Antibody variants against human RBM26

The binder covers a surface of human RNA-binding protein 26 (RBM26) made mostly of loop, with part of a helix on one side and a strand on the other. The patch mixes charged, polar and hydrophobic side chains. All structures and binding changes described here come from a computational model, and none is measured.

Target sequence: TKLELRKVPPELNNISKLNEHFSRFGTLVNLQVAYNGDPEGALIQFATYEEAKKAISSTEAVLNNRFIKVYWHRE

Starting antibody Fv: VH: QVQLQESGAGLVKPSETLSLTCGVAGGSFSGYYWSWIRQPPGKGLEWIGEIYHYGTTNYNPSLKSRVTISVDTSKSQFSLKLSSVTAADTAVYYCARSPFFDWDTNWFDYWGQGTLVTVSS VL: DIQMTQSPSILSASVGDRVTITCRASQSISSWLAWYQQKPGKAPTLVIYDASSLESGVPSRFSGTESGTEFTLTISSLQPDDFATYYCQQYFRYPLTFGQGTKLEIK

Predicted starting complex, target first:
């Protein structure tokens, strides 16, 4: 299932950086930067719900930036 | 209730290293960012940097080359070293806490009382 | 870096006055702004968080509002305990930055 990021600094909002952080939690099947027209937004999709849950339940900041927000994606 | 207390030498010679420790009592050490913030006499506040309980740091770019913040979770303490000090580093130094739960990024909810460090020959 | 510019630097007022203090961010910071009160010789204490939310235990005469990149702290009827220096602080991105402060003095 899918996670949505907000407040990602543009210099960190790229496929390489986000993959580096999120691949630790599971297999990424989709990764979109500048999601929905927001240059600071991103979409992260894991192969399984459990992998996505592991990522959103982490106590570690995304890319060592505690201001990056992580939400469950809603259609 | 959480209590934060700064300690360290109040007088430091120019070119030497300023060293402070913040002791944390009465609450959980985990799940928080621990910051150092300074205030020169009669002036405003400047964020120096922070450390998470696992040891990950972020520093103000204006001070990054001279700052080291470290943590000792077994003692519920974190510390500041600021190298090559000058008179411009004279300030009241505060330690402070910010929660980090559910990706919520917060203000500084608890502050130490502050300790004055004077840089003088 | 996001610069936070406060005005006025010094505000003289009487007990009972309505006072406003403003803080302007150099770029959009959404609602990620706090206001602190600091009395001489003491650490800052939180008054307002998330631009407009009142911290527990803070009198209801304090309020915060925002419009674009401008943020306002208002004290509706100034009390003797309110004479202090006030700082805004953004927590939108690194580095964390404060306004230069507004000293609220008794007239």
């Amino acid at each position: 299932t899918k996670l949505e990021l907000r407040k990602v600094p543009p210099e960190l909002n790229n496929i390489s950086k986000l993959n580096e952080h999120f691949s630790r939690f599971g297999t990424l099947v989709n990764l979109q930067v500048a999601y929905n027209g927001d240059p600071e937004g991103a979409l992260i999709q894991f192969a399984t719900y459990e992998e996505a849950k592991k990522a959103i339940s982490s106590t570690e900041a995304v890319l060592n930036n505690r201001f990056i927000k992580v939400y469950w994606h809603r259609e | 209730q959480v209590q934060l207390q700064e300690s360290g030498a109040g007088l430091v010679k120019p070119s030497e290293t300023l060293s402070l420790t913040c002791g944390v009592a009465g609450g959980s050490f985990s799940g928080y960012y621990w910051s150092w913030i300074r205030q020169p006499p009669g002036k405003g506040l400047e964020w120096i940097g922070e450390i998470y309980h696992y040891g990950t740091t972020n520093y103000n770019p204006s001070l990054k080359s001279r700052v080291t913040i470290s943590v000792d979770t077994s003692k519920s303490q974190f510390s500041l070293k600021l190298s090559s000090v000058t008179a411009a580093d004279t300030a009241v130094y505060y330690c402070a806490r910010s929660p980090f739960f559910d990706w919520d990024t917060n203000w500084f909810d608890y502050w130490g009382q502050g300790t004055l460090v004077t840089v003088s020959s | 870096d996001i610069q936070m510019t406060q005005s006025p630097s010094i505000l003289s007022a009487s007990v009972g006055d309505r006072v406003t203090i403003t803080c302007r961010a150099s770029q959009s910071i959404s609602s990620w702004l706090a206001w602190y009160q600091q009395k001489p010789g003491k650490a800052p204490t939180l008054v307002i968080y998330d631009a407009s939310s009142l911290e527990s235990g803070v009198p209801s005469r304090f309020s915060g509002t925002e419009s674009g990149t401008e943020f306002t702290l208002t004290i509706s009827s100034l009390q003797p305990d309110d004479f202090a220096t006030y700082y805004c602080q953004q927590y939108f991105r690194y580095p964390l930055t404060f306004g230069q402060g507004t000293k609220l003095e008794i007239k």

Numbering runs sequentially along each chain. Binder residues are marked heavy or light, and all others belong to the target. Each step edits the running best, initially the starting design, and is compared with it.

The first step changes heavy Trp103 to Tyr in CDR-H3 and light Tyr94 to Glu in CDR-L3. The tryptophan lies against Ile56, Glu60, Ala61, Val62 and Val70, and hydrogen bonds to the Ile56 backbone and, through its own backbone, to Lys69. Light Tyr94 rests on Asn65 and Phe67. Predicted binding is far weaker, and the model cannot place the binder reliably. A smaller ring and a charge beside Phe67 could each spoil hydrophobic packing, but their effects cannot be separated.

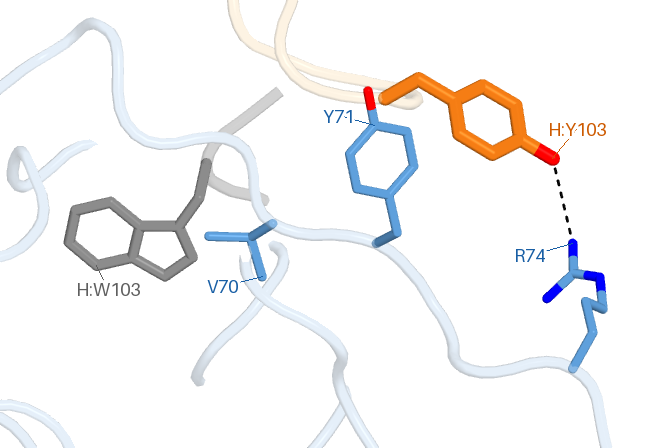
Heavy Trp103 to Tyr, with the old side chain gray, the new one orange, and target Val70, Tyr71 and Arg74 blue. Here and below, any dashes link polar atoms that lie close in one sampled model; the discussion ignores those that don't recur across predictions.

Next comes heavy Tyr52 to Thr in CDR-H2, where the tyrosine hydrogen bonds to the backbone of Thr59. The edit is predicted to be harmful and leaves the pose uncertain. Threonine also carries a hydroxyl, but is probably too short to reach that backbone.

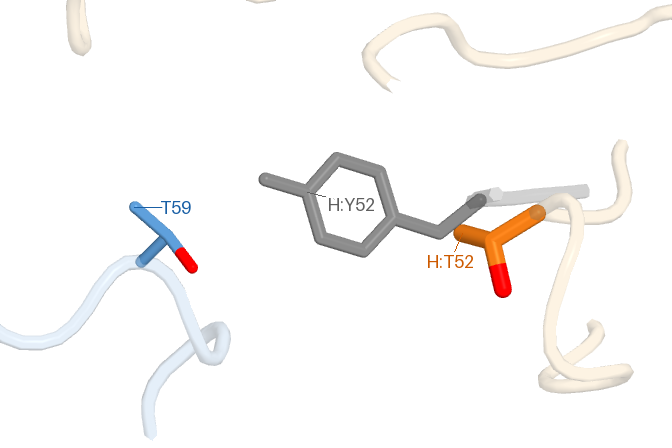
Heavy Tyr52 to Thr, with target Thr59.

In the same loop, heavy Tyr54 to Ser is paired with heavy Thr56 to Ser. The tyrosine only grazes Thr59, while the threonine sits against Asn64. Predicted binding is stronger, and both edits enter the running best. Heavy Ser54 now brushes Glu60, and heavy Ser56 makes slight contact with Asn64. Less bulk may let the loop settle more easily, though the contacts do not explain the gain and neither edit can be credited alone.

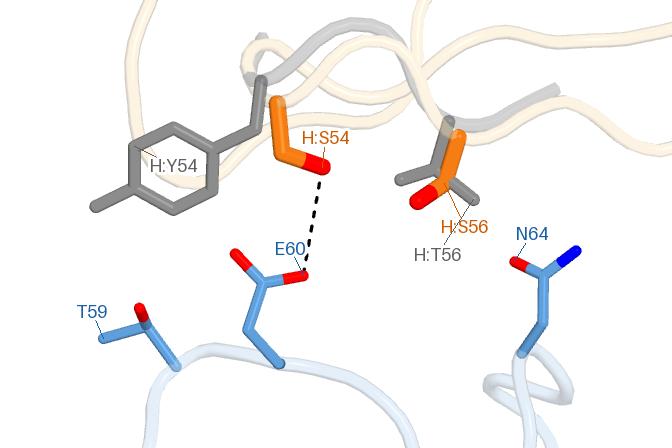
Heavy Tyr54 to Ser and heavy Thr56 to Ser, with target Thr59, Glu60 and Asn64.

The following step combines heavy Tyr33 to Gln in CDR-H1 with heavy Ser54 to Tyr. Heavy Tyr33 lies against Arg66, and the serine just reaches Glu60. By the model, this variant is far less likely to bind, and it has no dependable pose. Tyrosine at heavy 54 is compatible with the starting interface, so suspicion falls on losing the ring beside Arg66, although that edit is not isolated.

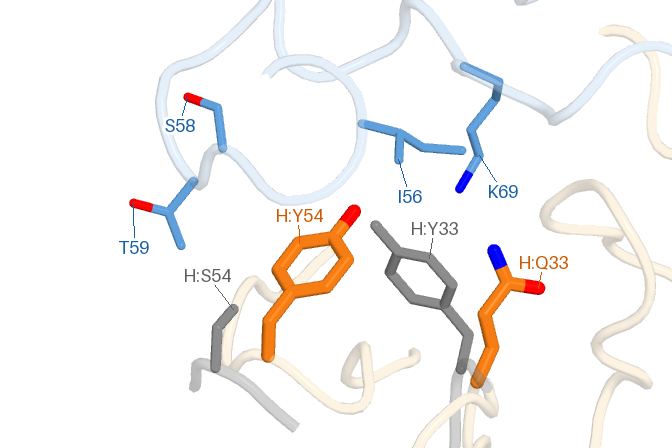
Heavy Tyr33 to Gln and heavy Ser54 to Tyr, with target Ile56, Ser58, Thr59 and Lys69.

Heavy Asn106 to Ser alters a CDR-H3 residue in marginal contact with Arg66. Predicted binding is much weaker. The serine gains a hydrogen bond to Arg66, but heavy Trp103 loses its packing and hydrogen bond with Ile56, and heavy Asn58 loses a hydrogen bond to Asn64. The new bond may hold the loop in a position that costs more valuable contacts.

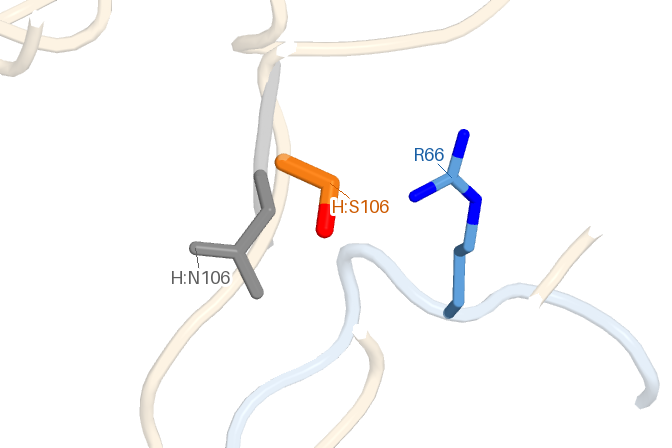
Heavy Asn106 to Ser, with target Arg66.

Heavy Glu50 to Thr, in CDR-H2, comes together with heavy Ser54 to Tyr. The glutamate lies against Arg66 and forms a salt bridge with it, while the serine skims Glu60. The pair is predicted to be very harmful, and no reliable complex emerges. Leaving Arg66 without its counter-charge is a plausible cause, though the tyrosine may contribute.

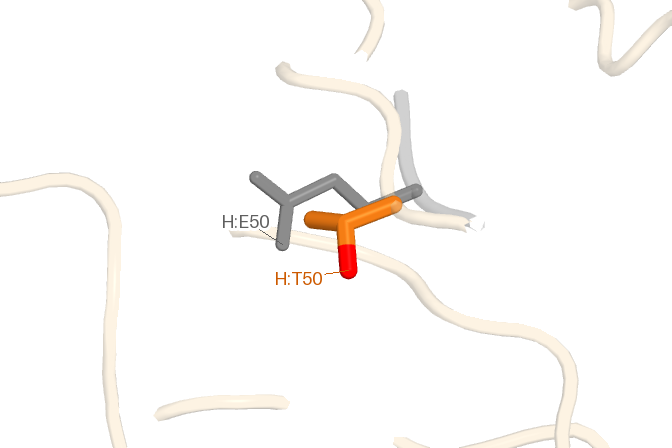
A close view of heavy Glu50 to Thr.

Another step pairs heavy Glu50 to Gln with heavy Ser54 to Tyr, again replacing the partner of Arg66 and the neighbor of Glu60. The model finds binding far less likely and the pose unclear. Glutamine keeps roughly the shape of glutamate without its charge, which suggests that the charge matters, with the same caveat about the second edit.

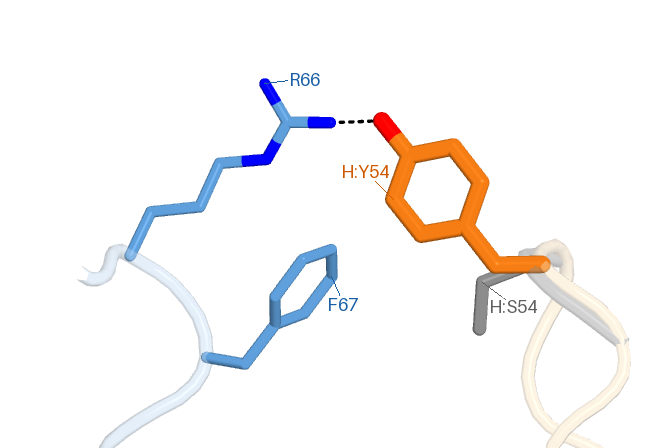
Heavy Ser54 to Tyr, with target Arg66 and Phe67.

Heavy Glu50 to Trp then replaces the salt-bridge partner of Arg66 on its own. Predicted binding is far weaker, with no trustworthy placement of the binder. The loss here belongs to heavy 50 alone. The large ring may crowd the site, but what all three replacements share is the missing negative charge.

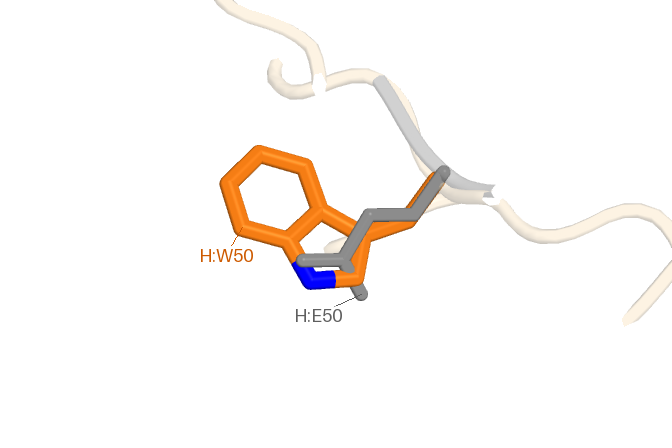
A close view of heavy Glu50 to Trp.

Heavy Asn106 to Gly removes the CDR-H3 side chain that lightly touches Arg66. The edit is predicted to be helpful and joins the running best. Glycine itself only brushes Arg66 and Phe67, but heavy Phe100 now meets Thr59, heavy Thr105 hydrogen bonds to Arg66, and light Tyr91 rests on Phe67. Since serine is also small and fares badly, the benefit probably comes from glycine's backbone freedom or its complete lack of a side chain.

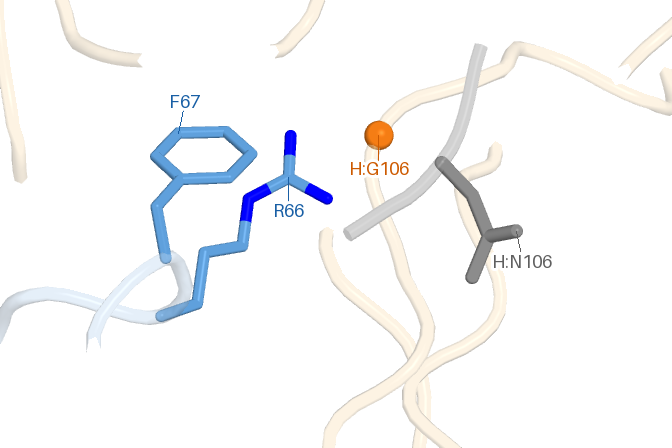
Heavy Asn106 to Gly, with target Arg66 and Phe67.

In CDR-L1, light Trp32 to Arg replaces a ring lying against Lys7 and Lys69. This makes binding much less likely by the model, which settles on no clear pose. Arginine presumably gives up a flat surface for the lysines' carbon chains while bringing positive charge close to theirs.

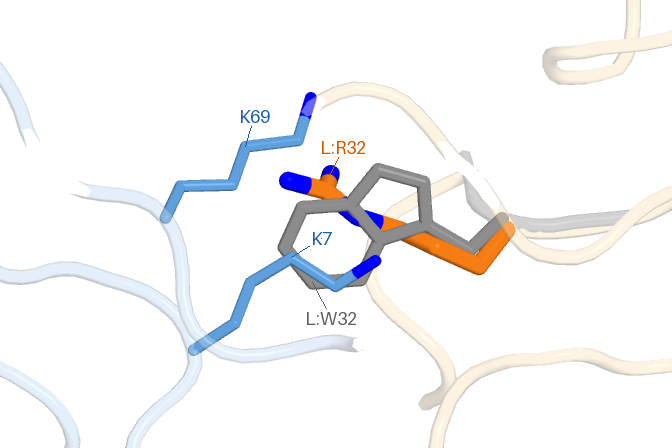
Light Trp32 to Arg, with target Lys7 and Lys69.

Light Phe92 to Val, in CDR-L3, changes a residue that leans on Lys7 and hydrogen bonds to it through the binder backbone. The edit is predicted to be harmless but brings no gain, so the running best stands. Valine still touches Lys7 without that bond, and light Ser30 gains a hydrogen bond to the lysine. Light Trp32 loses its packing with Lys7, light Tyr91 its packing with Phe67, and heavy Asn58 a bond to Asn64. The ring at light 92 appears dispensable.

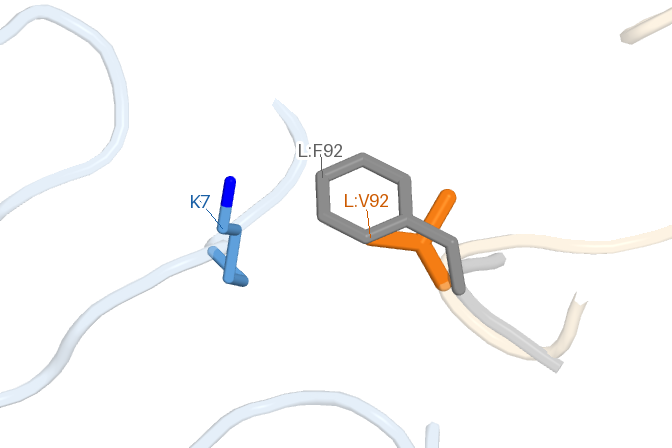
Light Phe92 to Val, with target Lys7.

Heavy Thr105 to Leu edits a CDR-H3 residue that hydrogen bonds to Arg66 and nestles against both Arg66 and Phe67. Predicted binding is far weaker, and the new contacts cannot be read reliably. Leucine lacks the hydroxyl and is likely too bulky for this space.

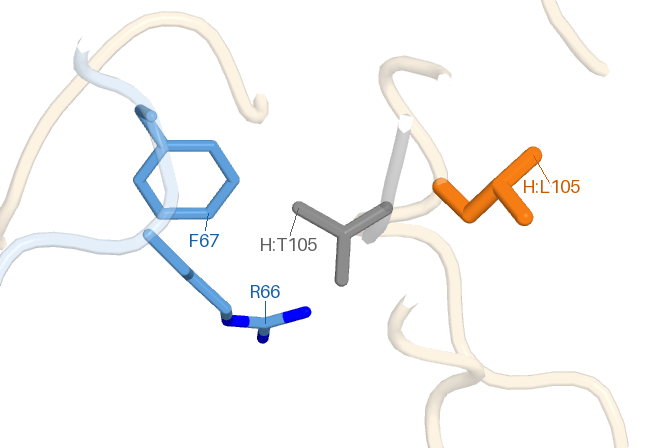
Heavy Thr105 to Leu, with target Arg66 and Phe67.

Light Phe92 to Asp returns to the residue whose ring and backbone both meet Lys7. Predicted binding is slightly stronger, and the edit is kept. Aspartate retains the backbone hydrogen bond and adds a salt bridge to Lys7. The gain may be small because light Trp32 no longer packs against that lysine and light Arg93 loses its salt bridge with Glu40.

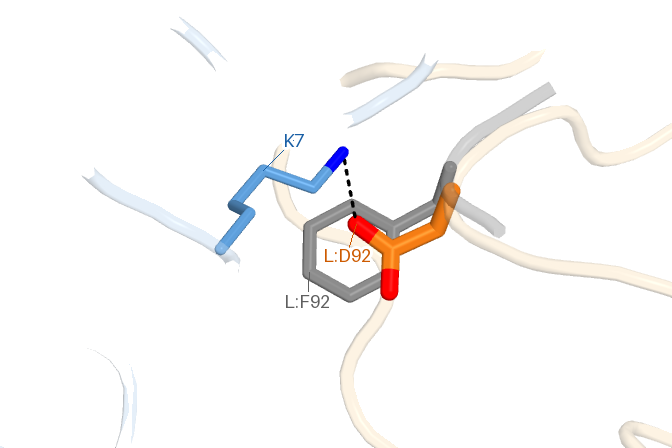
Light Phe92 to Asp, with target Lys7.

Heavy Asn58 to Thr in CDR-H2 is combined with heavy Phe100 to Gln in CDR-H3. The asparagine hydrogen bonds to the backbone and side chain of Asn64, and the phenylalanine covers Thr59, Ala61 and Arg66. Together the edits are predicted to be very harmful. The threonine hardly reaches Asn64, the glutamine has no consistent contact, and the binder shifts. Heavy Ser56 gains a bond to Asn64 and heavy Asp104 engages Lys7 and Phe67, but heavy Tyr52 lets go of Thr59 and heavy Trp103 loses its bond to Ile56. Either original residue may help hold the binder in register.

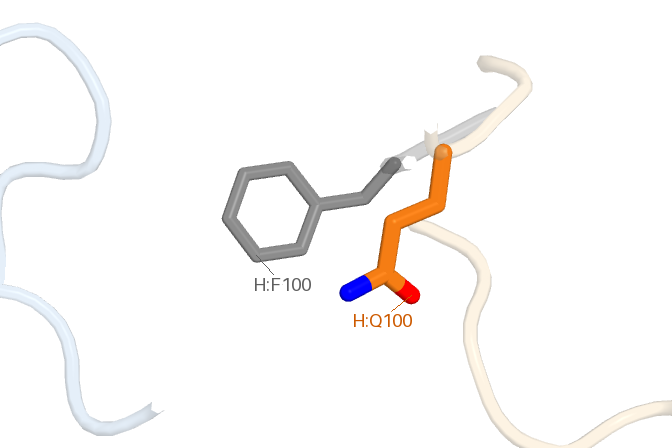
A close view of heavy Phe100 to Gln.

The best design overall carries heavy Tyr54 to Ser, heavy Thr56 to Ser, heavy Asn106 to Gly and light Phe92 to Asp. Its predicted binding is far stronger than that of the start, and the model is confident in its interface.

Final design: VH: QVQLQESGAGLVKPSETLSLTCGVAGGSFSGYYWSWIRQPPGKGLEWIGEIYHSGSTNYNPSLKSRVTISVDTSKSQFSLKLSSVTAADTAVYYCARSPFFDWDTGWFDYWGQGTLVTVSS VL: DIQMTQSPSILSASVGDRVTITCRASQSISSWLAWYQQKPGKAPTLVIYDASSLESGVPSRFSGTESGTEFTLTISSLQPDDFATYYCQQYDRYPLTFGQGTKLEIK

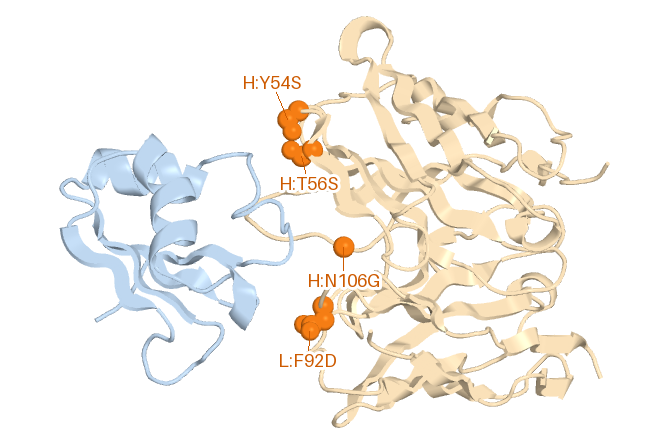
The whole final complex, with the target pale blue, the binder pale orange and the side chains that differ from the start as orange spheres.

The predictions favor a binder that surrounds Arg66 with a negative charge at heavy 50, a compact hydroxyl side chain at heavy 105 and aromatic rings at heavy 33 and 100. Heavy Trp103 covers the hydrophobic patch of Ile56, Val62 and Val70, while light Tyr91, light Tyr94 and light Leu96 gather around Phe67. Heavy Tyr52 and heavy Asn58 supply hydrogen bonds to the target loop's backbone. The case for heavy 33, 58, 100 and 103 and light 94 rests on contacts and paired edits, and that for light 91 and 96 on contacts alone.

Beside Lys7 and Lys69, the model prefers tryptophan at light 32 and, slightly, aspartate at light 92. It also favors glycine at heavy 106 and serines together at heavy 54 and 56. It argues against positive charge at light 32, loss of the acid at heavy 50, a short side chain at heavy 52, bulk at heavy 105 and serine at heavy 106.